A surface that mixes aromatic and aliphatic side chains with charged ones poses a double problem: a binder must cover the nonpolar patches while compensating any polar group it takes out of water. The target here, an Imm33-like domain-containing protein from Burkholderiales, presented such a surface to an antibody Fv. All structures and effects on binding were computed, and none was tested by experiment.

Target sequence: MSDDQKNICQRFGAEYMPPEASQKVGISLGSLENLPLHAVRLSPENGTSGWYIYGGEYSTDADFYQPLHVAHLVQRCPNIVPYLALPPGWRVLLAPNYEDVWFDGGLLKDVTEGM

Starting Fv, numbered sequentially along each chain: VH: EVQLVESGGGLVQPGGSLRLSCAASGFDFSLYKMNWVRQAPGKGLEWVGEIGSELYGYTTHYAESVKGRFTISRDDSKNSLYLQMNSLKTEDTAVYYCARNDGNPGSEAYYYPSMDPWGQGTTVTVSS VL: DIVMTQTPLSLSVTPGQPASISCKSSQSFGGPLALSYFNWVLQKPGQSPQRLIYEVSNRASGVPDRFSGSGSGTDFTLKISRVEAEDVGVYYCMQGVKGFTFGQGTKLEIK

Backbone model:
């Protein structure tokens, strides 16, 4: 697990920043059968790892994400586990025979400036 | 260079049908979600609908105002997007644009929910 | 249905002066990525629309730094620190969750 995570971070030139097993992700359990699989890491807050995981299309429904401890991802969404040590600002998009991993600095911007 | 060129616009009577085309070049069309957007004379922009890439199973979504009457399709082998418009109404009179969901800096297959580029538009006039 | 409401609908500005356009969504977009889906689009006279700002505050390629975007929740703002003649056109806010919804547009003119 940690060796795969270190290898992914090295392959994409990212700092190694694994979440704690007790931290939470937001995960859309009902959408995971939809392609492609998405994972996005925002800045961690109050017990969250910053990770949000869903399949297919994004939704703004209030109940779209469910909390899940990082430790349980190996059973619920094993394909995303190698990517979890990517730092905040990183995105992952997976499908059969398809992998995109990239940094999106816009995920980290403070957009409330100039209120 | 990245280009989108719409064609197929014209004059049609209410209740009629028309098919629009959008030819894409300068990028891997098969990776991108595509949109149709229209603009009635002197009015603002109105989203018509979208079609996902193969990664998304070519799923379509439509604005309520056109649902059941318009059909979006694509042919990735021809780098082409289509809009089949049936049961046309006078309120469908507009310039029709195709637009690509923008890719992100590190992945062409992931789309931002933004549009770049836009085509030059093709005019549809529905009039008795 | 989401409604995007812009104010003002028309704006006449002396060159060199600032301009500000407000956009209000009829509902807050849920989830931590909802702000990623907010954009500004510019349609210059006689031209097709073009992307101006994406992800609330990111300028599209070639957009001068006098343009800035901000906001959260239901309230978003586009500011131009010093309006120039080339800035004339109609500005639309746009959200991109399950399709797209545009504001009514704000026509910017030079006084």
């Amino acid at each position: 697990m940690s060796d795969d995570q270190k290898n992914i971070c090295q392959r994409f030139g990212a700092e190694y920043m694994p979440p704690e097993a007790s931290q939470k992700v937001g995960i859309s359990l009902g959408s995971l059968e939809n392609l492609p699989l998405h994972a996005v890491r925002l800045s961690p807050e109050n017990g969250t790892s910053g990770w949000y995981i869903y399949g297919g299309e994004y939704s703004t429904d209030a109940d779209f994400y469910q909390p899940l401890h990082v430790a349980h991802l190996v059973q619920r969404c094993p394909n995303i586990v190698p990517y979890l040590a990517l730092p905040p600002g990183w995105r992952v998009l997976l499908a059969p025979n398809y992998e995109d991993v990239w940094f999106d600095g816009g995920l980290l911007k403070d957009v409330t400036e100039g209120m | 260079e990245v280009q989108l060129v719409e064609s197929g616009g014209g004059l049609v009577q209410p209740g009629g049908s028309l098919r629009l085309s959008c030819a894409a070049s300068g990028f891997d069309f098969s990776l991108y979600k595509m949109n149709w957007v229209r603009q009635a004379p002197g009015k603002g922009l109105e989203w018509v609908g979208e079609i996902g890439s193969e990664l998304y199973g070519y799923t379509t979504h439509y604005a309520e105002s056109v649902k059941g009457r318009f059909t979006i399709s694509r042919d990735d082998s021809k780098n082409s997007l289509y809009l089949q418009m049936n049961s046309l109404k006078t309120e469908d009179t507009a310039v029709y644009y195709c637009a690509r969901n923008d890719g992100n800096p590190g992945s062409e297959a992931y789309y931002y929910p933004s549009m770049d580029p836009w085509g030059q538009g093709t005019t549809v006039t529905v009039s008795s | 249905d989401i409604v995007m409401t812009q104010t003002p609908l028309s704006l006449s500005v002396t060159p060199g002066q600032p301009a500000s356009i407000s956009c209000k969504s009829s509902q807050s977009f849920g989830g931590p990525l909802a702000l990623s889906y907010f954009n500004w689009v510019l349609q210059k006279p006689g031209q097709s629309p073009q992307r101006l700002i994406y992800e609330v505050s990111n300028r599209a390629s070639g957009v001068p730094d006098r343009f800035s975007g901000s906001g959260s929740g239901t309230d978003f703002t586009l500011k131009i620190s010093r309006v120039e003649a080339e800035d004339v056109g109609v500005y639309y806010c746009m959200q991109g969750v399950k399709g797209f919804t545009f504001g009514q547009g704000t026509k910017l003119e030079i006084k």

In the first mutant, heavy-chain Tyr110 went to Gln and light-chain Ser36 to Arg. The tyrosine had lain against target Arg91, Leu93 and Trp102, hydrogen-bonding to Arg91; the serine had grazed target Arg91 and Leu107. Set against the starting design, the mutant was predicted to bind tighter, and it became the baseline. The glutamine held no steady contact, but the arginine bonded to the backbone of target Gly106 and Lys109 and rested on Val111. Its reach may have helped, although the pose also shifted.

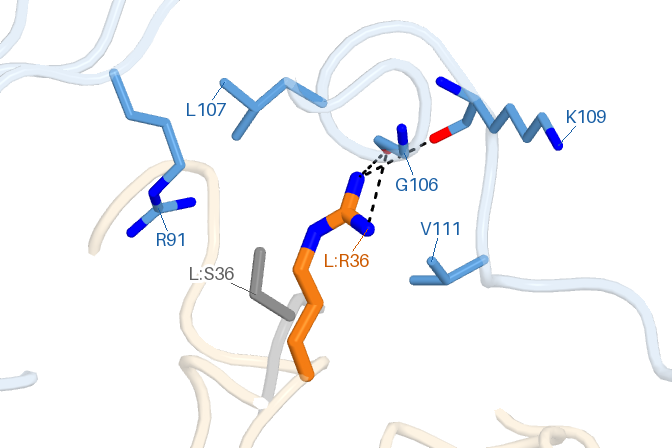
Light-chain Ser36 to Arg, with the old side chain gray, the new one orange, and target Arg91, Gly106, Leu107, Lys109 and Val111 blue. Each close-up shows one of several predicted models, with close polar atoms joined by dashes; only those that persist from model to model count as bonds in the text.

Heavy-chain Thr59 to Asn and Glu108 to Phe were combined with light-chain Gly31 to Ile. The threonine had brushed target Glu57 and the glycine target Tyr58 and Tyr65, while the glutamate had no steady partner. The modeled affinity came out lower. The asparagine bonded to Glu57 and the isoleucine met both tyrosines, but heavy-chain Tyr111 lost hydrogen bonds to target His38 and Tyr54, perhaps outweighing those gains.

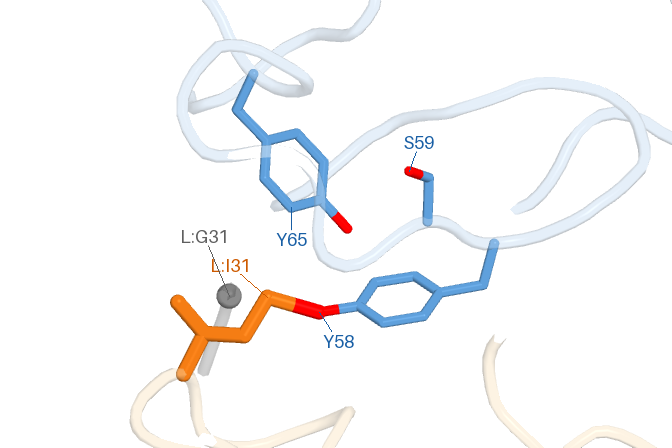
Light-chain Gly31 to Ile, beside target Tyr58, Ser59 and Tyr65.

Next came heavy-chain Gly106 to Ala, with light-chain Leu33 to Gly and Arg36 to Ser. On the target, the glycine had skimmed Tyr98 and Asp100, the leucine had covered Val40, Leu42 and Leu107, and the arginine had held the backbone. Binding was expected to be weaker than the baseline's. The Fv adopted a different pose in which all three new residues made only glancing contact, suggesting that the shortened light-chain residues gave too little purchase.

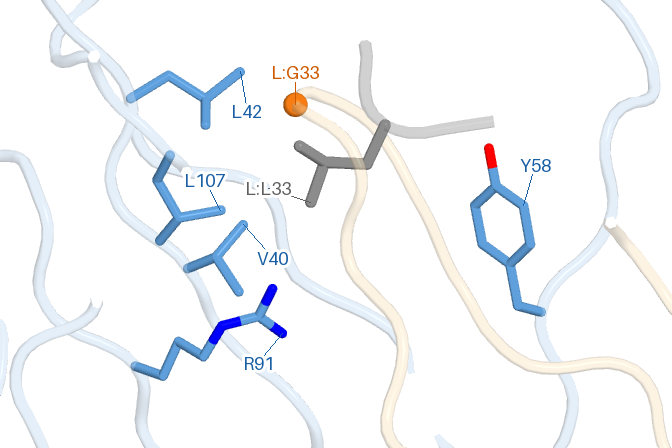
Light-chain Leu33 to Gly, among target Val40, Leu42, Tyr58, Arg91 and Leu107.

Heavy-chain Gly106 to Pro, near target Tyr98 and Asp100, was paired with light-chain Leu35 to Asp, where the leucine had rested on target Val111. Relative to the baseline, predicted binding was tighter, and both replacements were kept. Neither new residue made firm contact, but the pose shifted and heavy-chain Tyr56 regained a hydrogen bond to target His38 present at the start. Proline may have helped by restricting its loop.

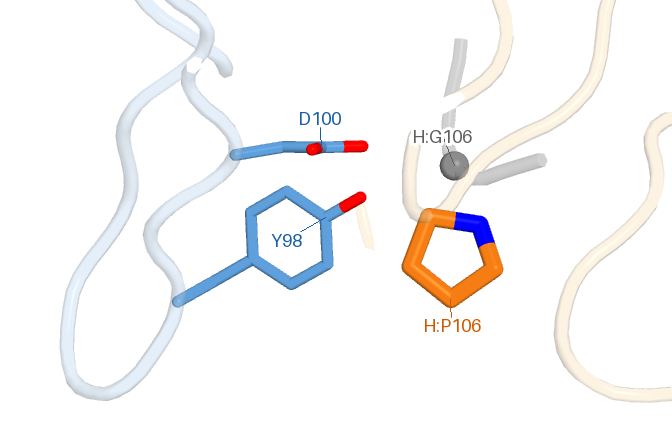
Heavy-chain Gly106 to Pro, near target Tyr98 and Asp100.

Another mutant took heavy-chain Tyr56 to Ile, heavy-chain Pro106 to Lys and light-chain Ala34 to Met. Besides bonding to target His38, the tyrosine had lain against Pro36 and Glu57; the proline had grazed target Tyr98 and Asp100, and the alanine had abutted target Tyr58. Affinity appeared far lower in the model. No reliable pose emerged, so the loss could not be traced to particular contacts.

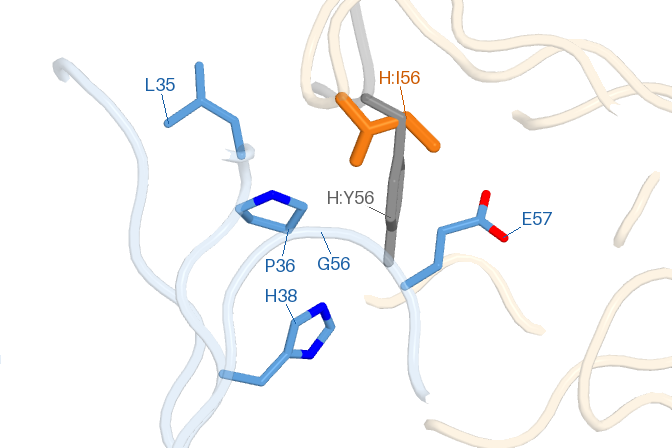
Heavy-chain Tyr56 to Ile, with target Pro36, His38 and Glu57.

Heavy-chain Asn101 to Asp and light-chain Gly30 to Leu altered an asparagine without steady target contact and a glycine that brushed target Tyr58. Expected binding fell far below the baseline's. The leucine touched target Ala62 and made a backbone hydrogen bond to Tyr58, but the shifted pose cost heavy-chain Tyr56 its hold on target His38 and Glu57, a possible source of the penalty.

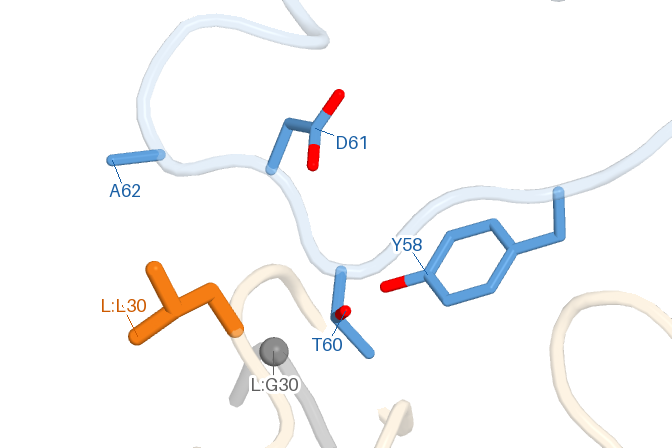
Light-chain Gly30 to Leu, beside target Tyr58, Thr60, Asp61 and Ala62.

Heavy-chain Glu108 to Met accompanied light-chain Arg36 to Ser. The glutamate had skimmed target Trp102, whereas the arginine had bonded to the backbone of target Gly106 and formed a salt bridge with Asp110. Compared with the baseline, this mutant was computed to bind far more weakly. The methionine found no partner and the serine only grazed target Arg91. Loss of the arginine's polar contacts was a plausible cause, though not an isolated one.

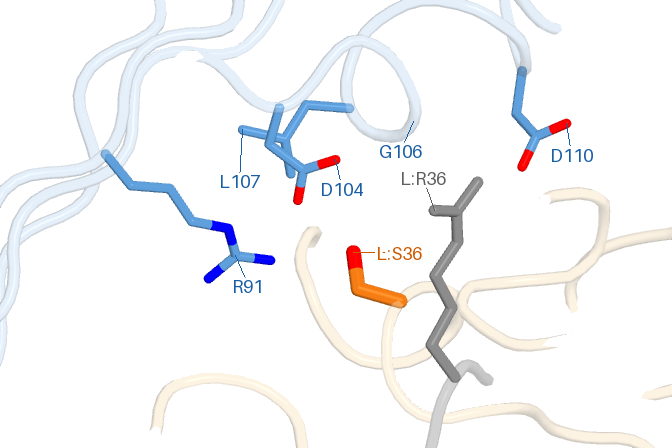
Light-chain Arg36 to Ser, with target Arg91, Asp104, Gly106 and Asp110.

Heavy-chain Tyr56 to Ser and Glu108 to Phe changed, respectively, the partner of target Pro36, His38 and Glu57 and a loose neighbor of target Trp102. The pair left predicted affinity far lower. The serine just reached target Leu35, and the phenylalanine just reached target Asp100. Serine retained a hydroxyl but probably lacked the ring's length and packing surface.

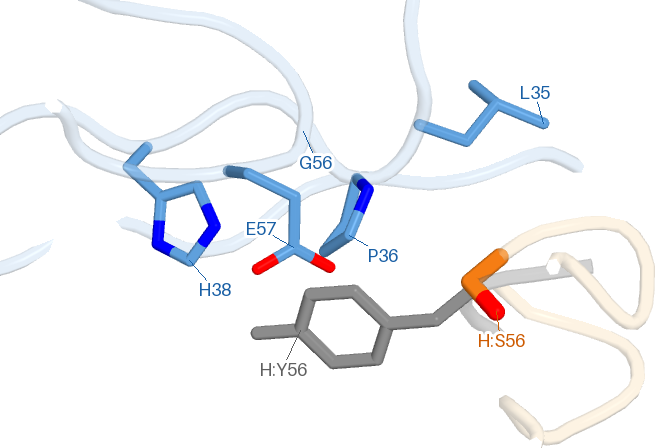
Heavy-chain Tyr56 to Ser, with target Leu35, Pro36, His38 and Glu57.

Heavy-chain Leu55 to Met and Ser107 to Glu were made with light-chain Tyr37 to Glu. On the target, the leucine had contacted Pro36 and Tyr98, the serine had brushed Trp102, and the tyrosine had leaned on Tyr58. The expectation was of binding far weaker than the baseline's. The complex could not be modeled confidently, so any penalty from the lost ring or added charges remained conjecture.

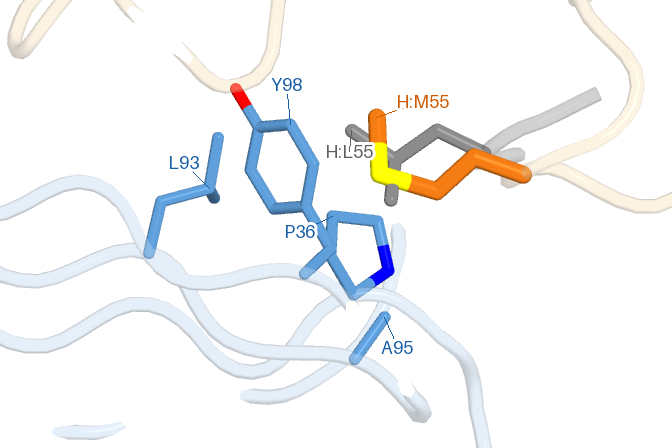
Heavy-chain Leu55 to Met, with the mutant laid onto the earlier pose beside target Pro36, Leu93, Ala95 and Tyr98.

Heavy-chain Tyr111 to Glu and Met115 to Glu were joined by light-chain Gly30 to Leu. The tyrosine had rested on target Arg91, the methionine had lacked steady target contact, and the glycine had grazed target Tyr58. Against the baseline, the mutant was predicted to bind tighter, and all three replacements were carried forward. Neither glutamate engaged the target, and the leucine only skimmed it. In the shifted pose, however, heavy-chain Asn104 bonded to target Tyr54 and Arg91, and heavy-chain Leu55 reached target Leu93, so the benefit was probably indirect.

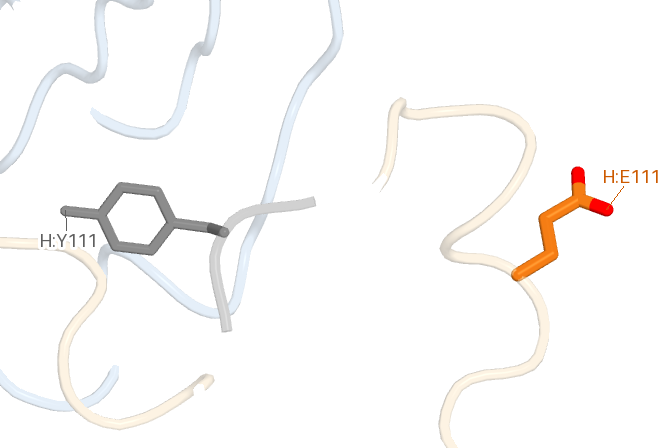
Heavy-chain Tyr111 to Glu, with the old binder laid onto the new pose and no target residue close enough to draw.

Heavy-chain Glu111 to Pro and light-chain Asp35 to Met replaced two acids that had no steady target partners. Modeled affinity was lower. The proline brushed target Trp102 and the methionine settled on target Val111, while light-chain Pro32 lost its packing against target Val40. These small exchanges did not clearly explain the result.

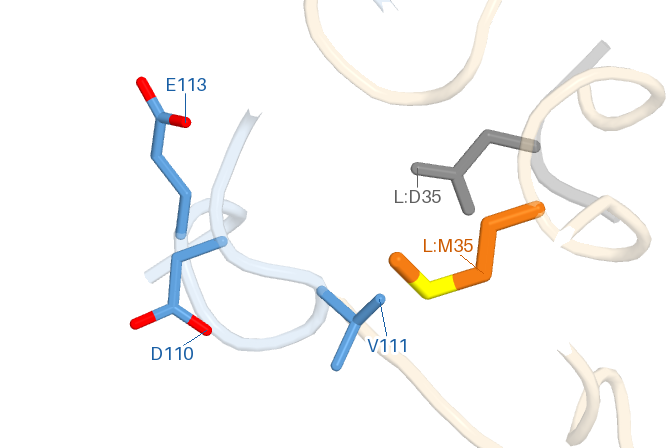
Light-chain Asp35 to Met, near target Asp110, Val111 and Glu113.

Light-chain Leu30 to Thr came with light-chain Ala34 to Asn. The leucine had skimmed target Tyr58, Glu113 and Met115, and the alanine's backbone had bonded to Tyr58. Binding was expected to be on par with that of the baseline, which was retained. The threonine made no steady contact; the asparagine kept the backbone bond and added a side-chain bond to Tyr58, perhaps merely repaying the cost of shedding water.

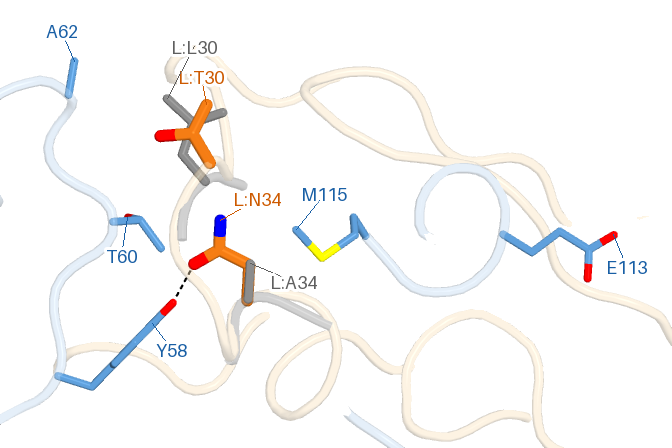
Light-chain Ala34 to Asn and Leu30 to Thr, with target Tyr58, Glu113 and Met115.

Heavy-chain Asn101 to Asp, still without a target partner, was then paired with light-chain Leu30 to Arg, at the same loosely touching leucine. Mutant and baseline were predicted to bind about equally, and the baseline stood. The arginine lay against target Thr60 and Ala62 and made a backbone bond to Tyr58, contacts that may have been offset by ordering a flexible side chain.

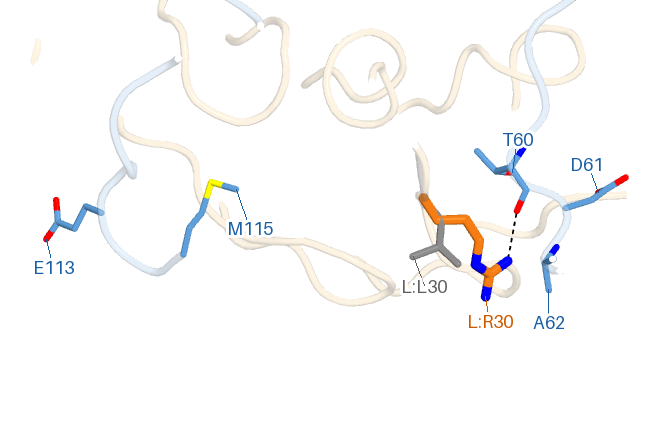
Light-chain Leu30 to Arg, near target Thr60, Asp61, Ala62 and Glu113.

Heavy-chain Ser107 to Asp was combined with light-chain Ser28 to Arg and Leu33 to Phe. The heavy-chain serine had bonded to target Asp100 and rested on Trp102, and the light-chain serine had grazed target Thr60. The leucine had nestled among target Val40, Tyr54, Tyr58 and Arg91. Computed binding was far weaker than the baseline's. The aspartate lost the bonds to Asp100, plausibly through charge repulsion, and the arginine found no partner. The phenylalanine still packed, but both it and light-chain Ala34 lacked the earlier backbone bonds to target Tyr58, as though the ring had displaced the loop.

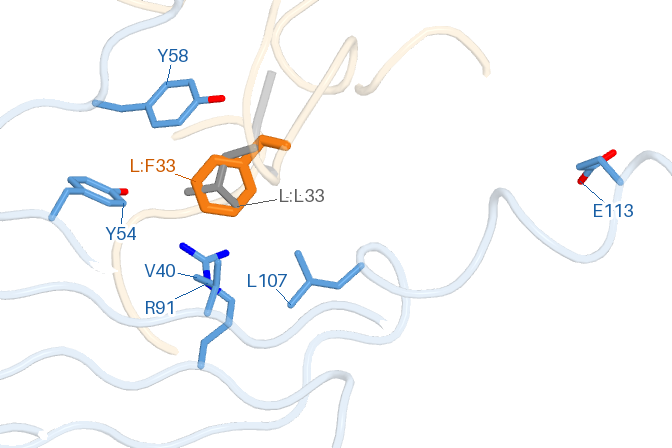
Light-chain Leu33 to Phe, among target Val40, Tyr54, Tyr58, Arg91 and Leu107.

The best design carried heavy-chain Pro106, Gln110, Glu111 and Glu115 with light-chain Leu30, Asp35 and Arg36. It was predicted to bind far better than the starting Fv, through a confidently modeled interface.

Final sequence: VH: EVQLVESGGGLVQPGGSLRLSCAASGFDFSLYKMNWVRQAPGKGLEWVGEIGSELYGYTTHYAESVKGRFTISRDDSKNSLYLQMNSLKTEDTAVYYCARNDGNPPSEAQEYPSEDPWGQGTTVTVSS VL: DIVMTQTPLSLSVTPGQPASISCKSSQSFLGPLADRYFNWVLQKPGQSPQRLIYEVSNRASGVPDRFSGSGSGTDFTLKISRVEAEDVGVYYCMQGVKGFTFGQGTKLEIK

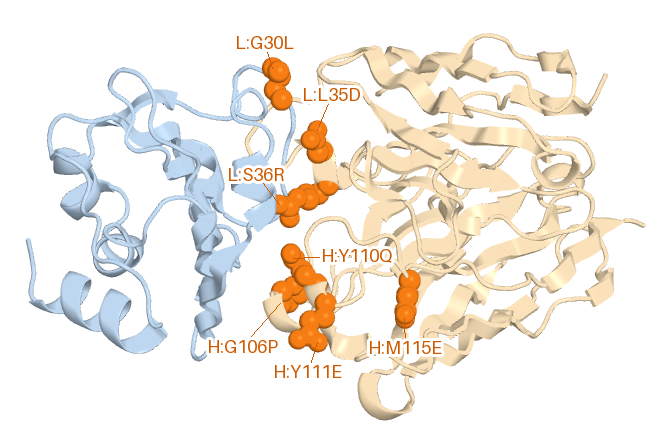
The final complex, with the target pale blue, the binder pale orange and side chains that differ from the start as orange spheres.

The predictions favored a binder that combined nonpolar packing with well-placed polar groups, although no replacement was tested alone. In the light chain, this meant Pro32 and a medium-sized aliphatic Leu33 on the patch around target Val40, the Ala34 backbone and Tyr37 ring against target Tyr58, and a long, cationic Arg36, which finally paired with target Asp104 despite lying near Arg91. In the heavy chain, it meant Lys33 opposite target Glu57, a nonpolar Leu55 and aromatic Tyr56 around target Pro36, Pro106 on target Leu93, and small, neutral hydrogen-bonding residues at 104 and 107.

The predictions disfavored mutants that shortened light-chain Arg36, removed the ring of heavy-chain Tyr56, put glycine or phenylalanine at light-chain 33, or placed an acid at heavy-chain 107. Light-chain 30 tolerated varied side chains in the final setting, and added contacts brought no predicted benefit merely by being there: the fit of the whole interface appeared to matter more.